# A minibinder against YukD

The starting design was a 64-residue minibinder that lay along an exposed strand of the bacterial protein YukD and reached across to a neighbouring helix. The structures and binding effects described here, however plausible, were computed rather than measured.

Target sequence: MEDSEKVIVNFVNENNGKRHELEIPLNITAKALVTALNKAYNLQIDEANENECYMACEQPIAFLKGNRVLEDFGVRNGSTIIFGRK

Starting design: NPPIILKASDPIQLPNGDAIYTFIAVIKDNYGRARILPERVPAKSEKEADRLAKERIKRVIENQ

The two are predicted to dock like this:
Amino acid sequence: MEDSEKVIVNFVNENNGKRHELEIPLNITAKALVTALNKAYNLQIDEANENECYMACEQPIAFLKGNRVLEDFGVRNGSTIIFGRK
Amino acid sequence: NPPIILKASDPIQLPNGDAIYTFIAVIKDNYGRARILPERVPAKSEKEADRLAKERIKRVIENQ
Repeated sequence: MEDSEKVIVNFVNENNGKRHELEIPLNITAKALVTALNKAYNLQIDEANENECYMACEQPIAFLKGNRVLEDFGVRNGSTIIFGRK
Repeated sequence: NPPIILKASDPIQLPNGDAIYTFIAVIKDNYGRARILPERVPAKSEKEADRLAKERIKRVIENQ
């Protein structure tokens, strides 16, 4: 299904106030997304620390971590992915 | 801007001795937007998969 493969989301870094538009595939794991963003935006996340290797999400409300794919969390067009939320 | 390429998961073993290697490419533009692309590469080794993934990602970028 073409639309289920890629979606447009917002990425918000609450530590620096910057927002980025992302085109992301739904068939990657939450951990893959977190590590990709960590390197792309120099977030300095310790990827070996499971308590740090996550991001928050809105629409839906979720914590994106681990080996489940983004589709299983319900990530969709217009979702917001957030770094720096406690 | 060169793409950032990451290994995404453990390879999936195939009956013929190959494995499927998954890479994630991040392509940033000059406007702060990014595309994240998976590349799933069947190969005989991780070294071969890495070379093929880089070539495939380069062609995706060239076709934009």

In the binder's fourth strand, Ala34 and Ile36 formed backbone hydrogen bonds with the target's Glu21–Glu23 stretch, and Arg35 made a salt bridge to target Glu23. Binder Ile4 and Leu6 in the first strand, with Val26 in the third, covered the target helix around Ala36, Lys39 and Ala40. Binder Pro38 rested near the target loop carrying Asn27 and Ile28.

## V41I

Binder Val41, in the fourth strand, had no stable contact with the target. Lengthening it to isoleucine left predicted binding about the same. The new side chain also stayed clear of YukD, and the starting design remained the incumbent, the best design so far.

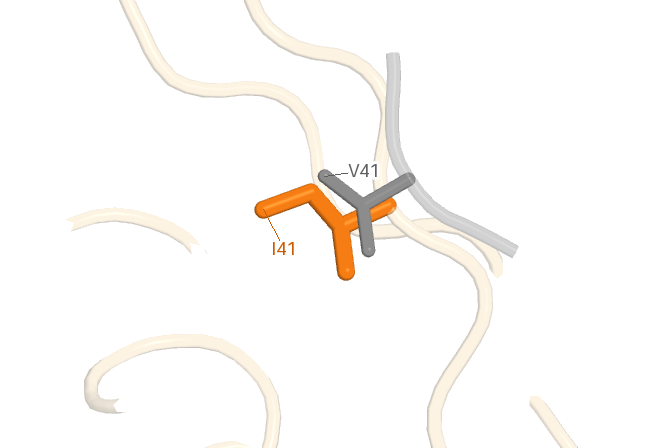
V41I, with no target residue near enough to draw; close-ups show old side chains in gray, new ones in orange and target residues in blue. In every panel, a dashed line is a polar contact in that particular model; the description keeps to bonds found in a majority of the models.

## I4V and L6F

Binder Ile4 lay against target Lys39 and Ala40, and Leu6 against target Ala36 and Lys39. With valine and phenylalanine in their places, the variant was predicted to bind far more tightly and became the incumbent. Val4 kept target Lys39, while Phe6 added Thr35 to leucine's contacts. The flat ring probably covered the helix better, although this variant did not separate the two mutations.

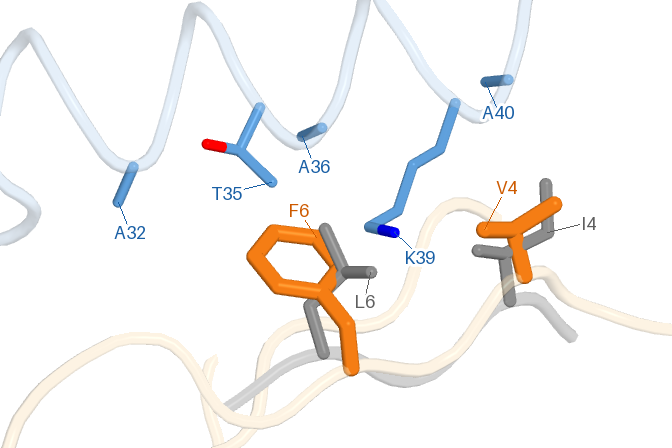
I4V and L6F beside target Ala32, Thr35, Ala36, Lys39 and Ala40.

## F6W and P38Y

Tryptophan replaced binder Phe6 on the target helix, and tyrosine replaced Pro38, which touched target Pro25 and Ile28. Together they were predicted to diminish binding greatly and were dropped. Tyr38 met target Asn27 and Ile28, but Trp6 made no lasting contact, suggesting that its larger ring fitted poorly.

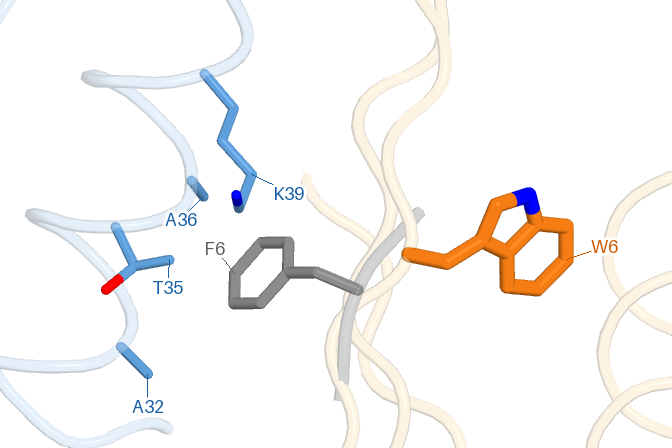
F6W with target Ala32, Thr35, Ala36 and Lys39.

## P38Q

Binder Pro38, against target Pro25 and Ile28, became glutamine. The mutation was predicted to boost binding and was carried forward. Gln38 still touched Ile28 and formed a hydrogen bond to target Asn27, which proline's side chain cannot do. That bond plausibly outweighed the loss of hydrogen bonds from binder Lys28 and Arg40 to the target backbone.

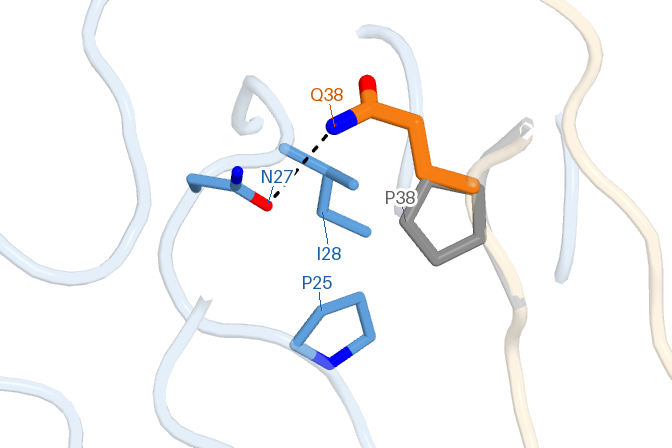
P38Q beside target Pro25, Asn27 and Ile28.

## A34G

Glycine replaced binder Ala34, whose backbone paired with target Glu21 and Glu23. Predicted binding hardly moved, and the incumbent stood. Gly34 preserved the pairing, so the methyl group seemed to contribute little.

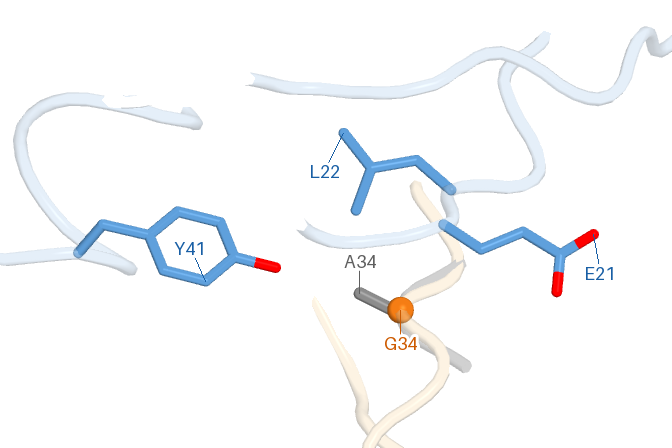
A34G with target Glu21, Leu22 and Tyr41.

## F6M

Binder Phe6, spanning target Thr35, Ala36 and Lys39, was changed to methionine. This variant was predicted to bind far more weakly and was discarded. Met6 reached Thr35 and Ala36 but lost Lys39. As the only mutation, it suggested that a flexible hydrophobic chain could not stand in for the broad, rigid ring.

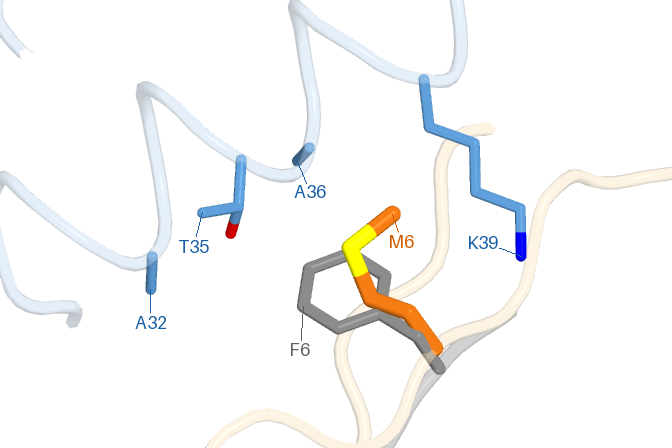
F6M against target Ala32, Thr35, Ala36 and Lys39.

## F6L and P42K

Binder Phe6 on the target helix reverted to leucine, while Pro42, a fourth-strand residue outside the interface, became lysine. The pair was predicted to diminish binding and was not kept. Leu6 held target Ala36 and Lys39 but missed Thr35. Lys42 made no stable contact, leaving loss of the ring as the likelier cause.

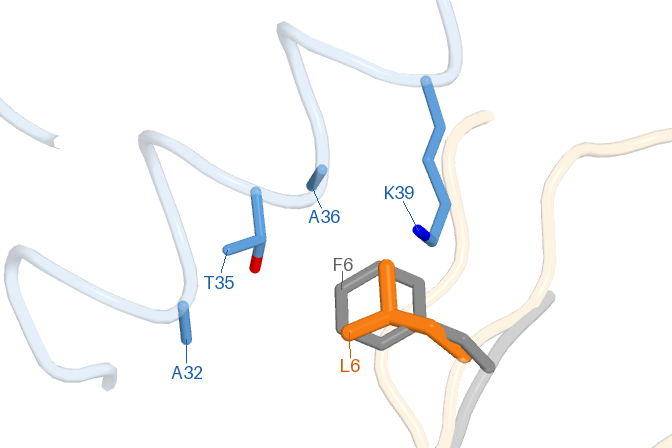
F6L with target Ala32, Thr35, Ala36 and Lys39.

## R33Y and I36K

In the binder's fourth strand, Arg33 touched target Ile8 and Leu22 and formed a salt bridge with Glu21, while the Ile36 side chain sat on target Ile24 and Pro25. With tyrosine and lysine substituted, the variant was predicted to bind much more weakly and was rejected. It could not be placed reliably on the target, so its contacts were unknown. A charge on a hydrophobic patch, removal of the salt bridge, or both could have been responsible.

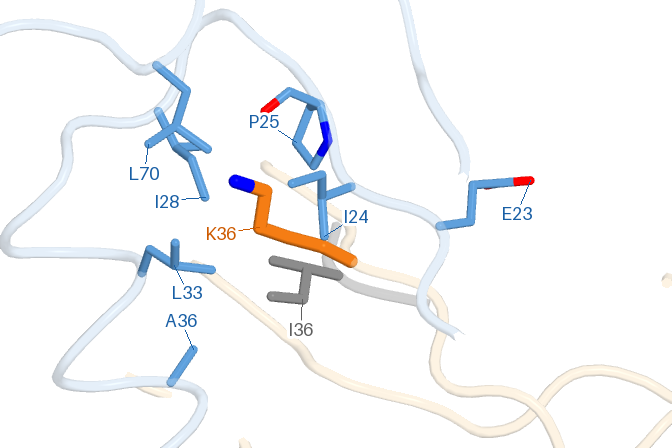
I36K, overlaid on the incumbent's pose, among target residues including Ile24, Pro25, Ile28 and Leu33.

## V4I, F6L and A19G

Binder Val4, on target Lys39 and Ala40, and Phe6, on the same helix, returned to their starting identities. Ala19, a third-strand residue with no target partner, became glycine. The variant was predicted to bind more weakly, so the incumbent stayed. Ile4 and Leu6 touched the same residues as their predecessors, so the contacts alone did not explain the decline.

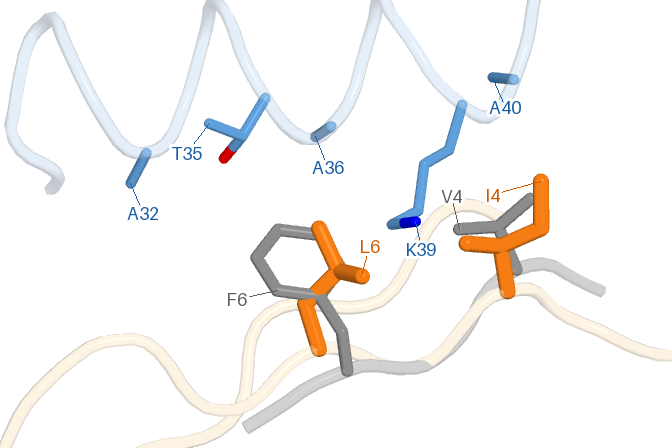
V4I and F6L beside target Ala32, Thr35, Ala36, Lys39 and Ala40.

## F6R and R35Y

Arginine replaced binder Phe6 on the helix, and tyrosine replaced Arg35, which paired with target Glu23 near the like-charged target Lys6. The mutations were predicted to diminish binding sharply and were dropped. Arg6 kept target Thr35 and gained a salt bridge to Glu47, but left Ala36 and brought positive charge close to Lys39. Tyr35 touched Glu23 without a salt bridge. Both changes may have cost something.

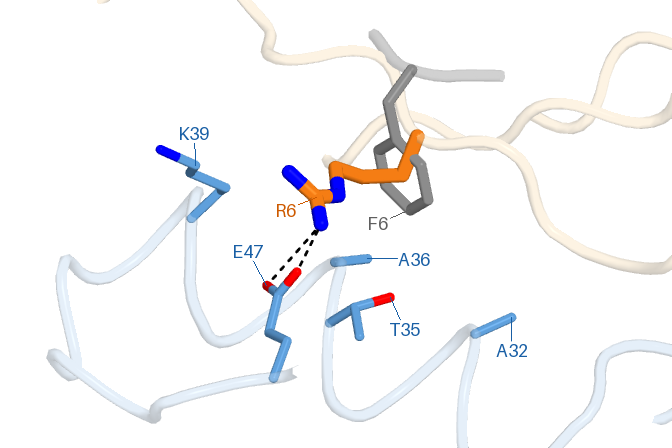
F6R with target Ala32, Thr35, Ala36, Lys39 and Glu47.

## R35Y and Q38H

Binder Arg35, the partner of target Glu23, became tyrosine, and Gln38, on target Asn27 and Ile28, became histidine. This variant was predicted to bind more weakly and was set aside. His38 retained the hydrogen bond to Asn27 and also reached target Pro25, whereas Tyr35 gave up the salt bridge. The missing charge pair seemed the better explanation, though neither mutation was tested alone.

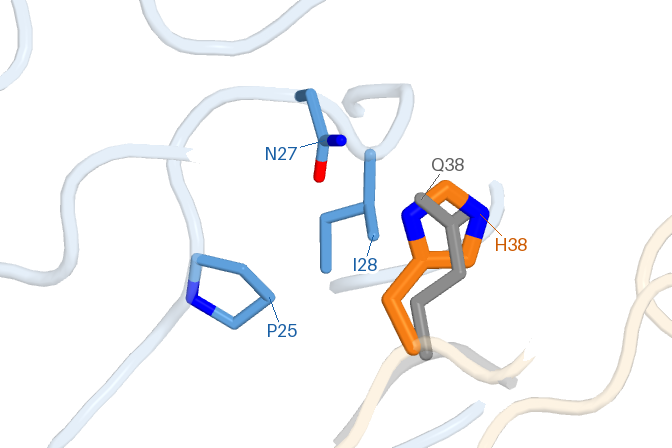
Q38H beside target Pro25, Asn27 and Ile28.

## D18G and P42K

Binder Asp18 in the third strand and Pro42 in the fourth, both outside the interface, became glycine and lysine. Predicted binding was essentially unchanged, and the incumbent remained. Neither new residue engaged YukD, which supported attributing the earlier F6L and P42K decline to the leucine.

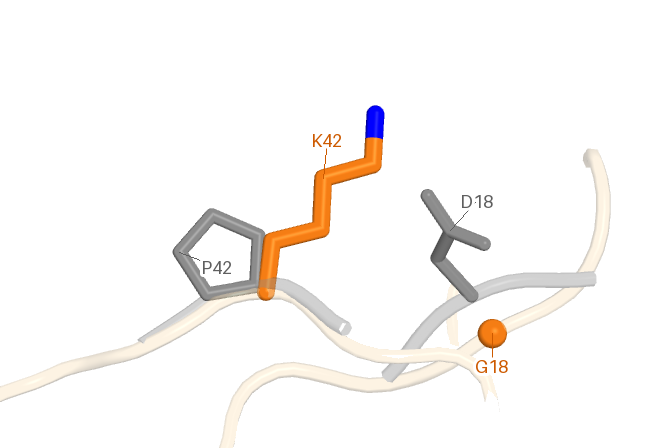
D18G and P42K, with no target residue close enough to show.

## I36L

Binder Ile36, resting on target Ile24 and Pro25, was exchanged for leucine. The variant was predicted to bind about as tightly and was not adopted. Leu36 kept the backbone bond to target Glu23 and the contact with Ile24, trading Pro25 for target Ala36. The patch apparently accepted either hydrophobic shape.

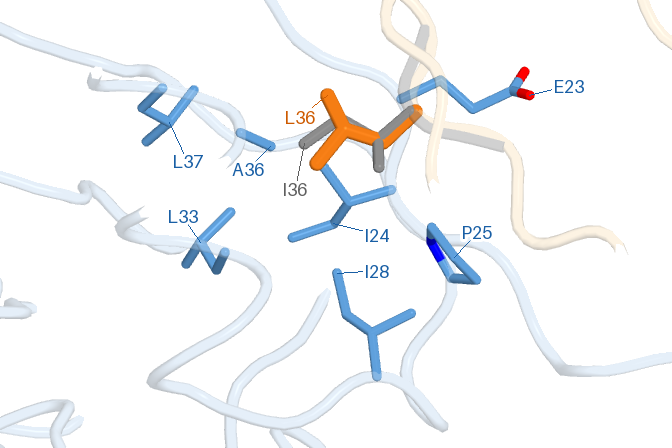
I36L among target residues including Glu23, Ile24, Pro25 and Ala36.

## V4L and R35P

Leucine replaced binder Val4, on target Lys39 and Ala40, and proline replaced Arg35, opposite target Glu23. The pair was predicted to diminish binding severely and was rejected. No dependable bound arrangement emerged. Proline lacks both arginine's charge and a backbone amide hydrogen, and may have distorted the pairing strand, although a role for Leu4 could not be excluded.

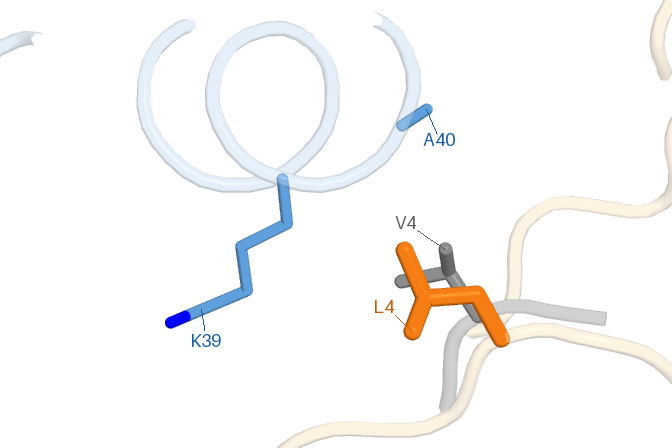
V4L with target Lys39 and Ala40.

## I24M and R33S

Binder Ile24, in the third strand, only grazed target Ile28, Ala32 and Ala36, while Arg33 engaged target Ile8, Glu21 and Leu22. With methionine and serine there, the variant was predicted to bind more weakly and was not kept. Met24 settled against Ile28 and Ala32, but Ser33 touched only Glu21, with no salt bridge. Losing arginine's reach and charge probably outweighed the added packing.

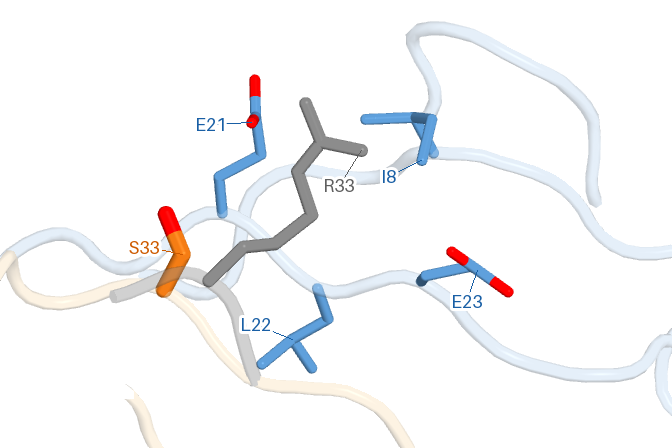
R33S beside target Ile8, Glu21, Leu22 and Glu23.

## K7R, S9G and K28R

Binder Lys7 in the first strand and Lys28 in the third became arginines, and Ser9, in a loop, became glycine. None had a stable target contact in the incumbent. The mutations were predicted to boost binding, and all three were carried forward. Arg28 brushed target Tyr41 while the others stayed clear, too little to explain the gain or credit any one mutation.

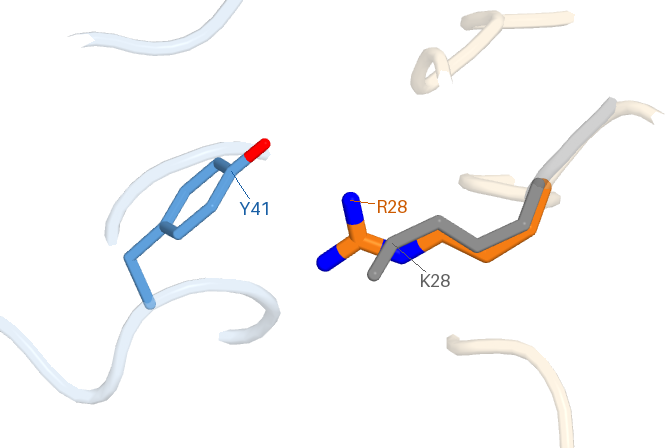
K28R beside target Tyr41.

## F6L and A34R

Binder Phe6 on the helix became leucine, and Ala34, paired with target Glu21 and Glu23, became arginine. The variant was predicted to bind more weakly, leaving the incumbent in place. Leu6 retained the helix contacts. Arg34 touched and hydrogen-bonded to target Tyr41 but lost the backbone bond to Glu21. Either the reduced pairing or the absent ring could have accounted for the result.

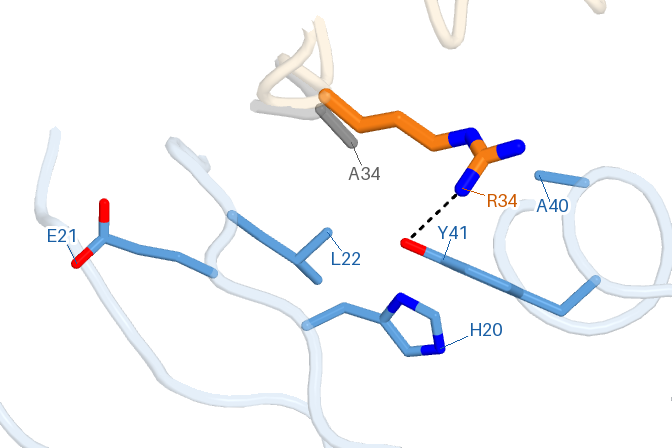
A34R with target His20, Glu21, Leu22, Ala40 and Tyr41.

## I24V

Binder Ile24, in light contact with target Ile28, Ala32 and Ala36, was shortened to valine. Predicted binding stayed level, and isoleucine was retained. Val24 still skimmed Ala32 and Ala36, consistent with a minor role for this position.

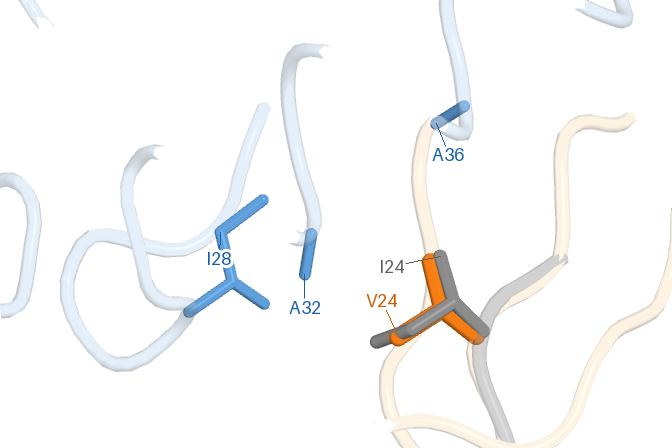
I24V near target Ile28, Ala32 and Ala36.

## R28F

Phenylalanine replaced binder Arg28, which just reached target Tyr41. The mutation was predicted neither to boost nor to diminish binding appreciably, and was not adopted. Phe28 lay more fully against Tyr41, suggesting that extra packing there added little.

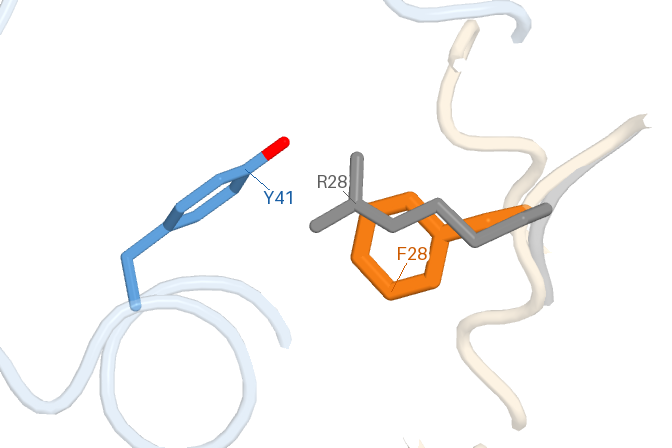
R28F beside target Tyr41.

## The final design

The best design overall carried I4V, L6F, K7R, S9G, K28R and P38Q. It was predicted to bind far more tightly than the start, with a confidently modelled interface.

Final sequence: NPPVIFRAGDPIQLPNGDAIYTFIAVIRDNYGRARILQERVPAKSEKEADRLAKERIKRVIENQ

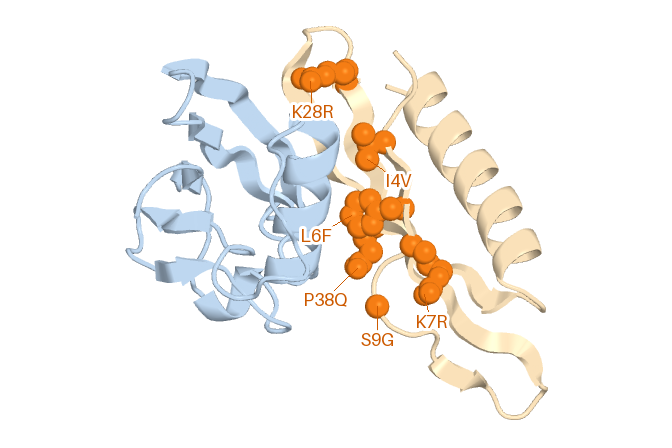
The final complex, with the target pale blue, the binder pale orange and side chains that differ from the start as orange spheres.

## What YukD wants from a binder

The predictions favored a binder strand paired through the backbone of positions 34 and 36 with target Glu21 and Glu23. Along it, they favored arginines at 33 and 35 beside those glutamates, a small residue at 34, and isoleucine or leucine at 36 over target Ile24. The evidence for the arginines came only from combined mutations. Glutamine at binder position 38 supplied a hydrogen bond to target Asn27.

On the target helix, the clearest preference was for phenylalanine at binder position 6, across Thr35, Ala36 and Lys39, accompanied by binder Val4 and Val26. Every variant that replaced this ring was predicted to bind more weakly. The predictions also argued, less directly, against proline at binder position 35 and lysine at 36.